# Shaping a minibinder for a Parcubacteria oxidase-domain protein

The target is a pyridoxamine 5'-phosphate oxidase N-terminal domain-containing protein from the Parcubacteria group, possibly a single domain of it.

Target sequence: MNPKILAFLEKERVCVLSGIIPKGGSHSSTVHYSHGVNPLRFFFQTWDESMKVEALQKGTDKRASVVVGFSEQDNLTLQMRGALRVVSSPEELEAVYKIHFKKHPFAEKYKNEHTVVIEFTPTWWRYTDFNTTPETIIDME

Starting minibinder, 66 residues: HRREEDRALLDQLERLARMTSAEIRAIDRRELARLFRRARESGSEEIIELALFVAGYYDLDFIFDQ

Structure prediction before any mutation:
Amino acid sequence: MNPKILAFLEKERVCVLSGIIPKGGSHSSTVHYSHGVNPLRFFFQTWDESMKVEALQKGTDKRASVVVGFSEQDNLTLQMRGALRVVSSPEELEAVYKIHFKKHPFAEKYKNEHTVVIEFTPTWWRYTDFNTTPETIIDME
Amino acid sequence: HRREEDRALLDQLERLARMTSAEIRAIDRRELARLFRRARESGSEEIIELALFVAGYYDLDFIFDQ
Repeated sequence: MNPKILAFLEKERVCVLSGIIPKGGSHSSTVHYSHGVNPLRFFFQTWDESMKVEALQKGTDKRASVVVGFSEQDNLTLQMRGALRVVSSPEELEAVYKIHFKKHPFAEKYKNEHTVVIEFTPTWWRYTDFNTTPETIIDME
Repeated sequence: HRREEDRALLDQLERLARMTSAEIRAIDRRELARLFRRARESGSEEIIELALFVAGYYDLDFIFDQ
């Protein structure tokens, strides 16, 4: 993956996560994220009764989108479309929490028996750097 | 004063982060919106980060639209 995009993901701390709600339509929330590479994936710590988890459990539609970089501070944005799942394997969860709490140490003390991790896997993404003229665009391979 | 107000905000946000399902569903949305406004206005990175975490963890972002 392009080193500029990896540096951007390491620097940013929150993203907008949008998913499909059971009644139809979308719901967006600002969440702290962490990520893995090879393949690129995104991890979110959430409550087991949150709308995000409830929608995944009740709905058949796992489609989601994620945007990193939604302010005018750095003029960089990563737009993504993909799918969500709940991470359930204990070994997988242990590995993800290691990554997530390295990035967000404060969040570890709020982990409890009602905490779940949801994983976003992009199937399409576009990185745009507006600091050049014309803007620099890097697409998913 | 400032330390006391910040401590009270942190305490309130930490209570939210540990609530049961029944407790979180019973919260007056207007009171919650006022709490999050106070958090934003505090200027404290710690308080703002915890507020963002709580809002995302429970899906409370939509309450700011009320």

The site includes the target's strand residues H32, Q45, T46 and W47, the neighbouring stretch from E49 to K52, and a helical patch of F106, A107, K109 and Y110. The binder meets it with helices 1, 2 and 4 and the loop after helix 4.

All structures and binding outcomes here are computed predictions, not measurements. Each variant is built on and compared with the template, the best design so far. Residues belong to the binder unless marked as the target's.

## Helix 4 and its flanking contacts

Q: Would R25S+Y58F be worth keeping?

A: No, predicted binding declines. In the template, R25 on helix 2 forms a salt bridge with target E49, and Y58 on helix 4 rests against target W47. The variant has no reliable modelled pose. Phenylalanine keeps the ring while serine gives up both charge and reach, so the salt bridge is the likelier loss.

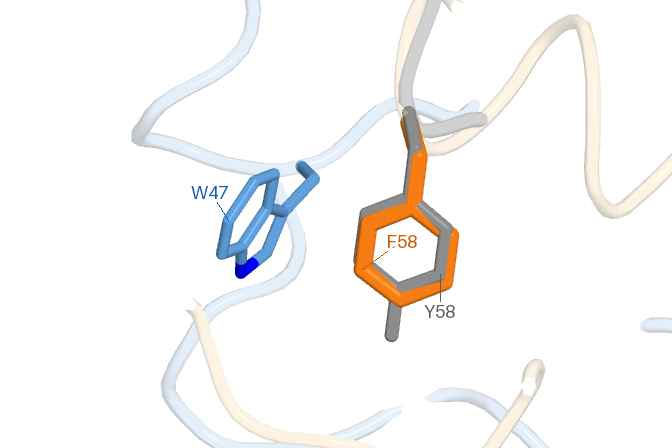
Y58F beside target W47, with the old side chain in gray, the new one in orange and the target in blue. Throughout, dashed lines are the polar contacts of just the one model drawn; the text follows the consensus of the predictions, so the two can differ.

Q: Does R25A+F53L bind better or worse than the template?

A: Worse, by prediction. F53 on helix 4 normally nestles among target Q45, F106, A107 and Y110. Leucine may fill that space less well, and alanine cannot replace the salt bridge of R25. With the variant's placement uncertain, either could be responsible.

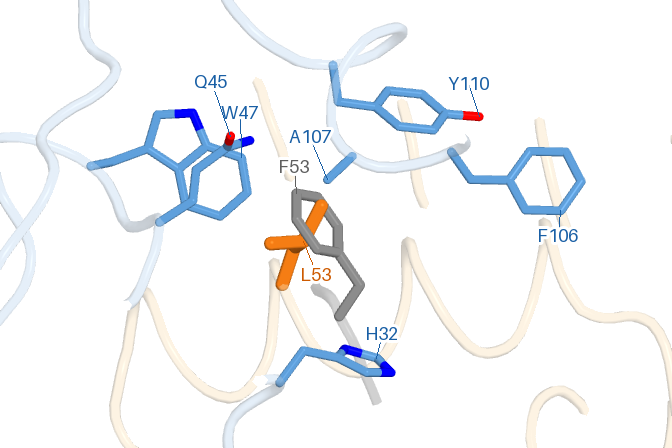
F53L among target Q45, F106, A107 and Y110.

Q: Which way does binding move with L52E+F62E?

A: Downward, in the model. L52 on helix 4 only grazes target T30 and H32, and F62 in the loop just brushes target M51. No dependable pose emerges, and such light contacts explain little. Replacing two hydrophobic side chains with charges might disturb the binder's own packing.

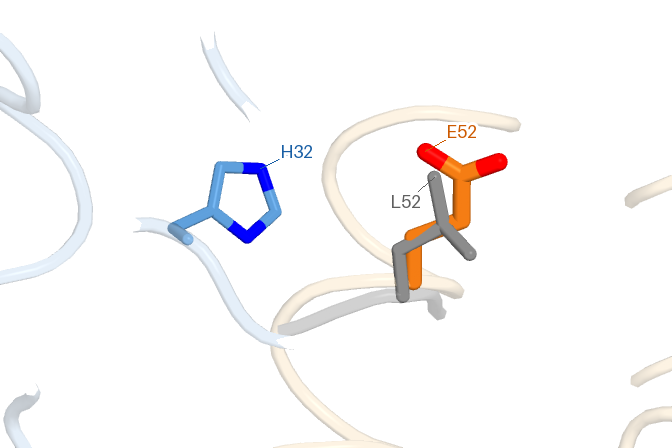
L52E near target H32.

Q: What does L50F+D59S do to the bound state?

A: It is predicted to be greatly destabilised. L50 on helix 4 leans on target Y110. In the loop, D59 hydrogen bonds to target H27 and the backbone of target M51 and K52, and pairs with that lysine's charge. Serine probably cannot sustain this network, and phenylalanine may crowd target Y110, but there is no trustworthy pose to check.

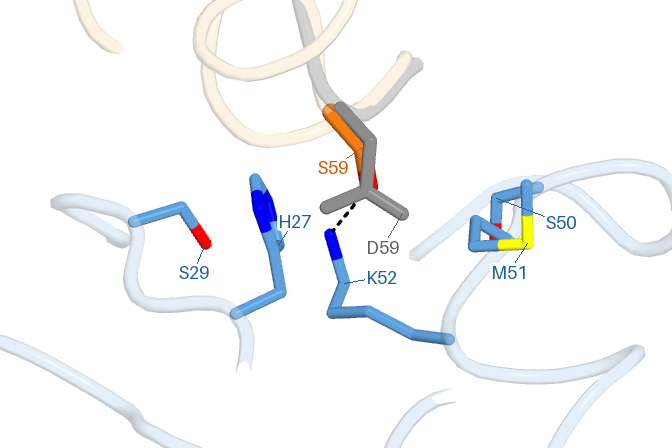
D59S with target H27, S29, S50, M51 and K52.

Q: Can I order E14M+F53P without worrying about losing binding?

A: No, expect a steep drop. E14 on helix 1 has a salt bridge to target K109 and a hydrogen bond to target Y110, roles that methionine is unsuited to. Proline removes the ring of F53 and, lacking a backbone NH, probably distorts helix 4. The variant finds no convincing position on the target.

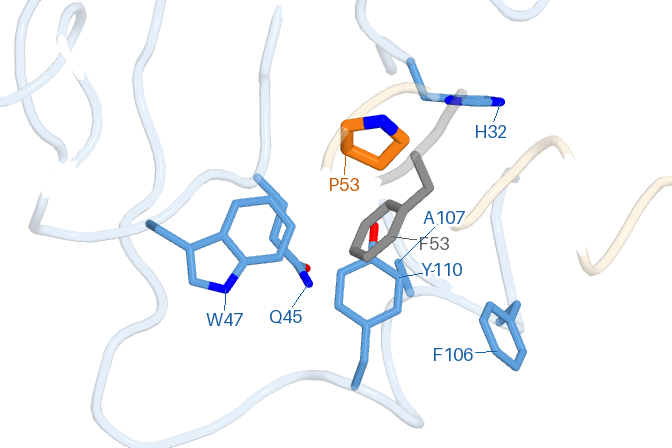
F53P among target Q45, F106, A107 and Y110.

Q: How does E49Q+F53L affect recognition of the target?

A: Predicted recognition suffers. The binder's own E49, on helix 4, forms a salt bridge with target R13 and touches target H32 and F106. Glutamine keeps its shape without the charge. The pose is again unresolved, and although F53L has now appeared in two weaker variants, neither isolates it.

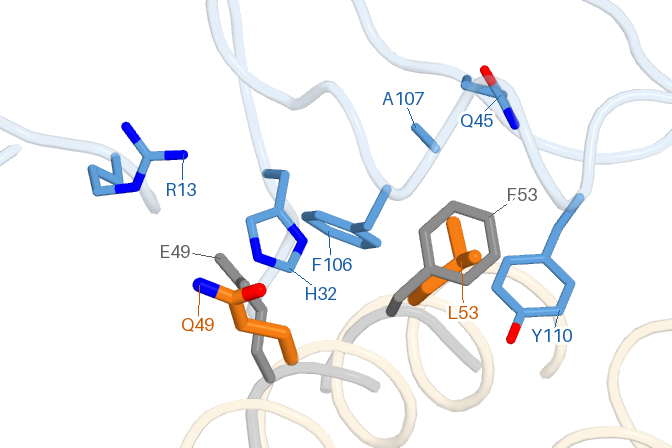
E49Q+F53L with target R13, H32, Q45, F106 and Y110.

## Around the target's Y110 and H32

Q: Would E14D+L52I be worth adopting?

A: Yes, predicted binding improves greatly, and this becomes the template. The shorter D14 keeps its hydrogen bond and packing with target Y110 but gives up the salt bridge to target K109. I52 settles against target H32, which leucine only skimmed, perhaps because isoleucine branches nearer the backbone. Either substitution could drive the gain, which comes even as R18 nears the like charge of target K109 and S21 stops packing against target W47.

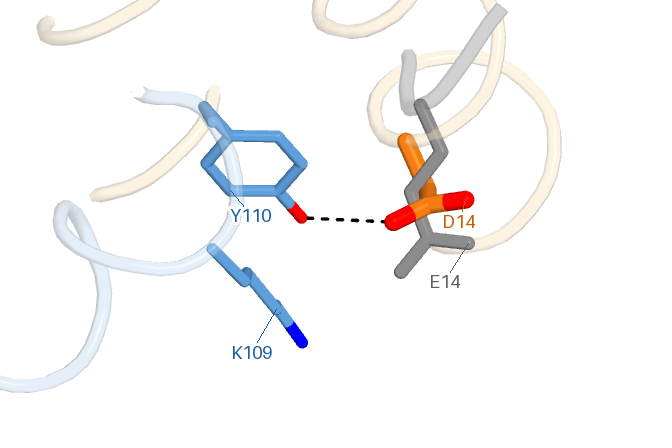
E14D beside target K109 and Y110.

Q: Is E49Q+Y58K a better or worse binder than this template?

A: Worse, as modelled. Q49 still touches target F106 but loses the salt bridge to target R13. K58 still lies against target W47, though a flexible, charged chain probably suits tryptophan less than a ring does. R25 also loses its salt bridge, and Y57 loses its backbone hydrogen bond to target T46 while gaining a bond to the backbone of target Y110.

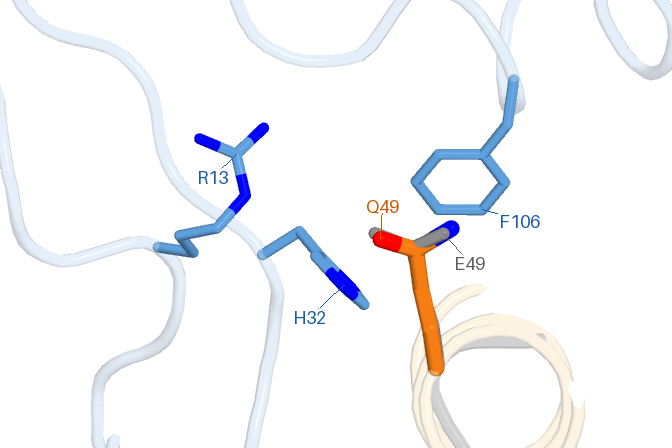
E49Q with target R13, H32 and F106.

Q: In which direction does D14E+I52T shift binding?

A: The computed shift is downward. E14 recovers the salt bridge to target K109 but lets go of target Y110. T52 still meets target H32, now with a smaller, more polar side chain, and Y57 no longer packs against target T115. This suggests that close packing here is worth more than the restored charge pair.

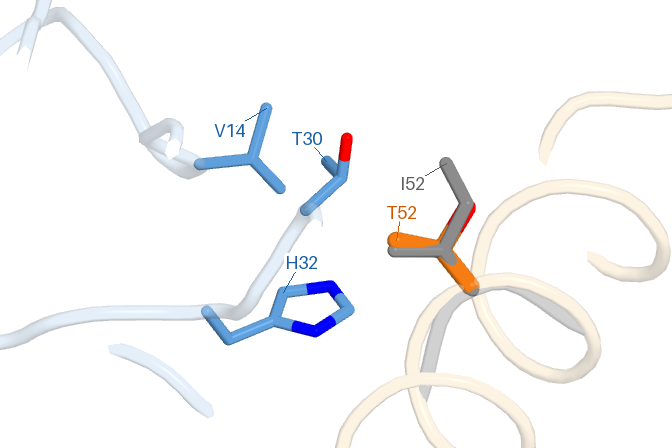
I52T near target V14, T30 and H32.

## The surface around the target's W47

Q: How does the bound state respond to F53M+Y57K?

A: The model has it strongly destabilised. In the template, Y57 on helix 4 lies across target Q45, T46, W47 and T115. It hydrogen bonds to target T115 and, through its backbone, to target T46 and W47. Exchanging this ring and that of F53 for flexible chains probably removes much of the shape match, and no credible pose remains.

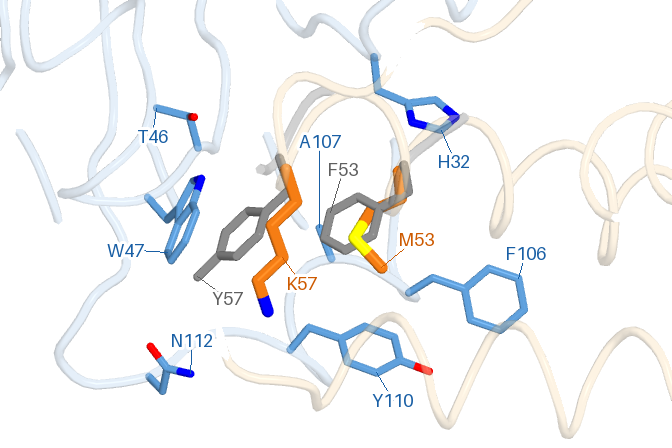
F53M+Y57K with target T46, W47, F106 and Y110.

Q: Is I24A+Y58F safe to order, as far as binding goes?

A: Yes, binding is expected to improve, and this becomes the template. A24 on helix 2 and F58 both keep contact with target W47. S21 gives up its hydrogen bond to target E49, and now both bonds to and packs against the tryptophan. Trimming the two side chains may let helix 2 fit around it better. Since Y58F is tolerated here, R25S looks the likelier cause of the first variant's decline.

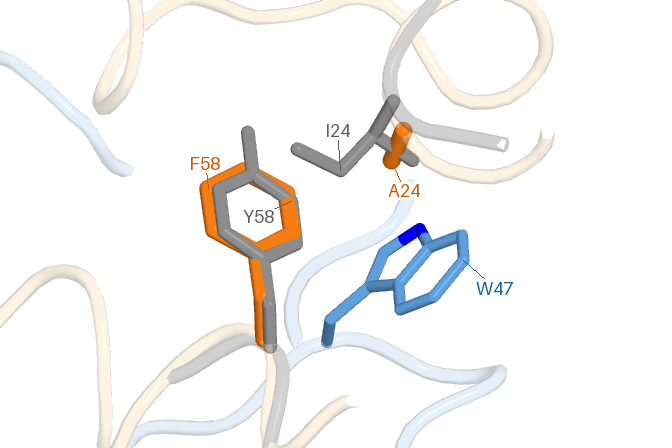
I24A+Y58F around target W47.

Q: What happens to recognition with R25H+R34K?

A: It weakens in the prediction. H25 still touches target W47, but offers target E49 a hydrogen bond in place of a salt bridge. S21 switches from target W47 back to target E49. Position 34 on helix 3 has no lasting target contact with either side chain, which points to arginine's charge and reach at 25.

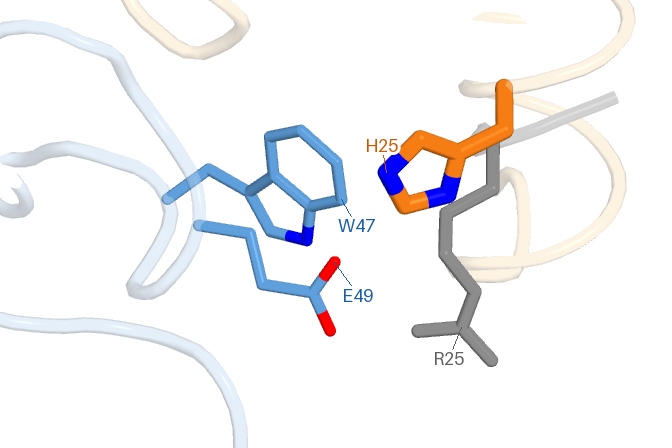
R25H beside target W47 and E49.

## The rim and the aromatic contacts

Q: Is A8R+D61E worth keeping for binding's sake?

A: Not especially; predicted binding barely changes, so the template stays. Position 8 on helix 1 makes no steady contact before or after. In the loop, D61 only brushes target M51, and E61 has no regular partner.

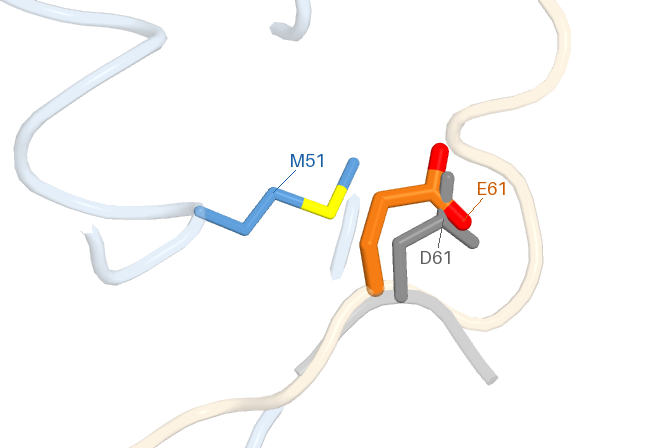
D61E near target M51.

Q: Would I47V+D61E bind better or worse?

A: Neither; it is modelled as about the same. Although position 47 is on helix 4, neither isoleucine nor valine there holds on to the target. Losing the faint contact of D61 again seems to cost little.

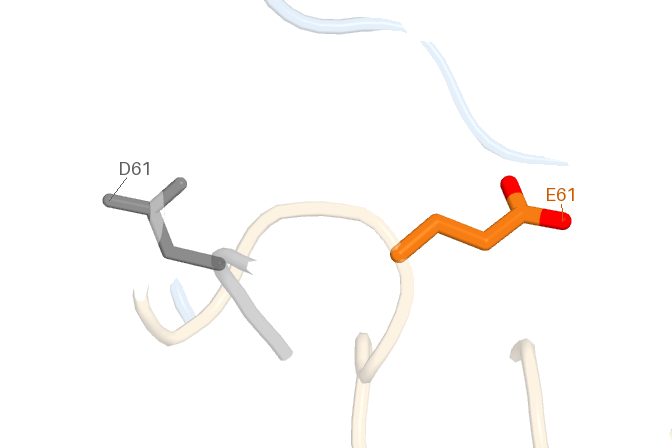
D61E, with the old binder laid onto the new pose and no target residue close enough to draw.

Q: Which way does A17L+F53Y take binding?

A: Sharply downward, by prediction. L17 on helix 1 touches target Y110, as alanine did. Y53 hydrogen bonds to target Q45 and meets target H32, keeping target F106 and A107 but losing Y110. The added hydroxyl may redirect the ring, or the larger leucine may crowd that tyrosine. A new salt bridge from D14 to target K109 does not make up the difference.

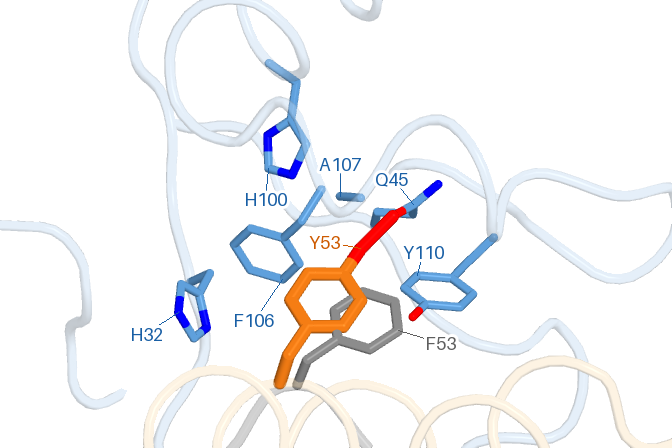
F53Y among target H32, Q45, F106, A107 and Y110.

Q: What is the impact of E4A+D61E on the bound state?

A: The computed bound state is essentially unaltered. Position 4, early in helix 1, has no stable target contact as glutamate or alanine, and D61E keeps the same charge at the rim.

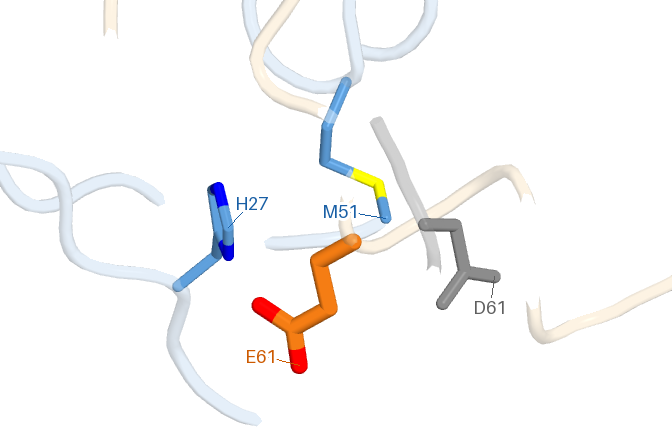
D61E with target H27 and M51.

Q: Can I order Q12A+I63V without giving up binding?

A: Yes, binding is predicted to hold steady. Neither position 12 on helix 1 nor position 63 in the loop engages the target consistently, before or after, which probably explains why shortening them matters so little.

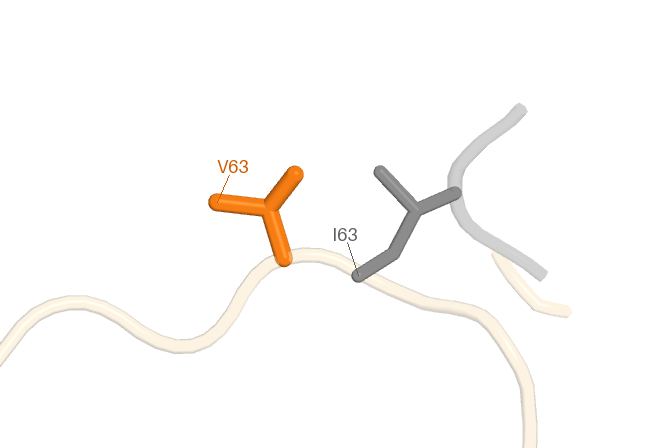
I63V, with the old binder overlaid on the new pose and no target residue within drawing range.

Q: How well does the binder recognise the target with A24E+F58L?

A: Far less well, according to the model. Both new side chains still reach target W47, but glutamate brings a charge beside its ring and leucine lacks a flat aromatic face. S21 loses its hydrogen bond to that tryptophan, while Y57 loses its backbone bond to target T46 and its packing with target T115. A poor local fit seems to spread to the neighbours.

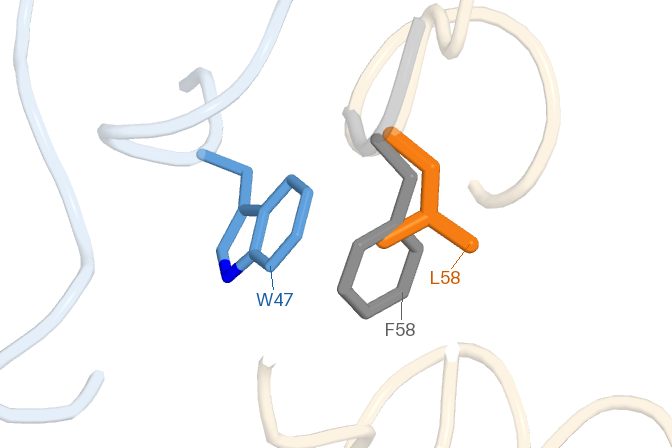
F58L against target W47.

Q: Would adopting D6N+D61E help binding?

A: Not noticeably; the prediction hardly moves. Neither D6 nor N6 on helix 1 keeps a target contact, and E61 once more finds no steady partner.

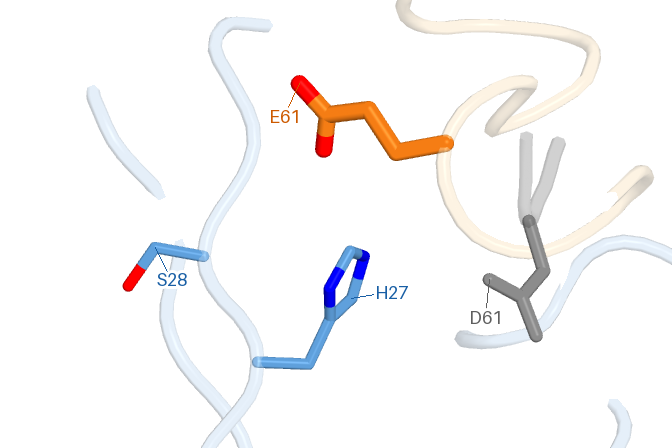
D61E near target H27 and S28, with the old binder laid onto the new pose.

## The interface as a whole

The best design carries E14D+I24A+L52I+Y58F. It is predicted to bind far better than the start, with a confidently modelled interface.

Final sequence: HRREEDRALLDQLDRLARMTSAEARAIDRRELARLFRRARESGSEEIIELAIFVAGYFDLDFIFDQ

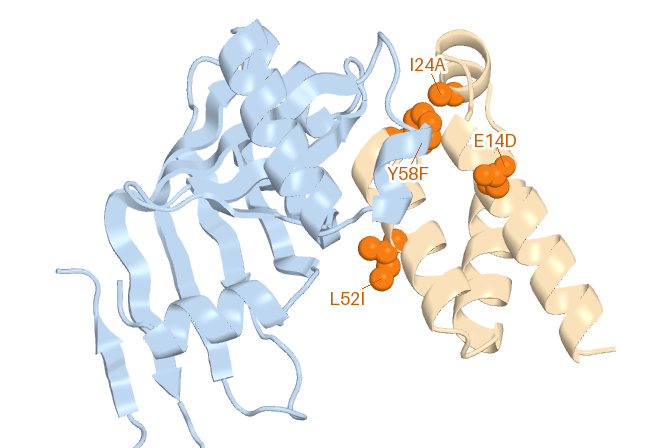
The final complex, with the target in pale blue, the binder in pale orange and the side chains that differ from the start as orange spheres.

The predictions favor an aromatic core on helix 4: F53 against target F106, A107 and Y110, Y57 along target Q45 to W47, and F58 on target W47. Around it they favor compact side chains, with D14 and A17 at target Y110, S21 and A24 at target W47, and hydrophobic I52 at target H32. L50 adds packing against target Y110. The charges to preserve are R25 for target E49, the binder's E49 for target R13, and D59 for target K52 and the nearby backbone.

Because substitutions come in pairs, these individual preferences are inferences. The models argue against replacing the core rings with non-aromatic side chains, putting charge at 24, 52, 57 or 58, and adding bulk at 17, 50 or 53. A salt bridge to target K109 appears dispensable, and the changes tried at 4, 6, 8, 12, 47, 61 and 63 make little predicted difference. Above all, the predictions favor a close fit around the target's W47 and Y110.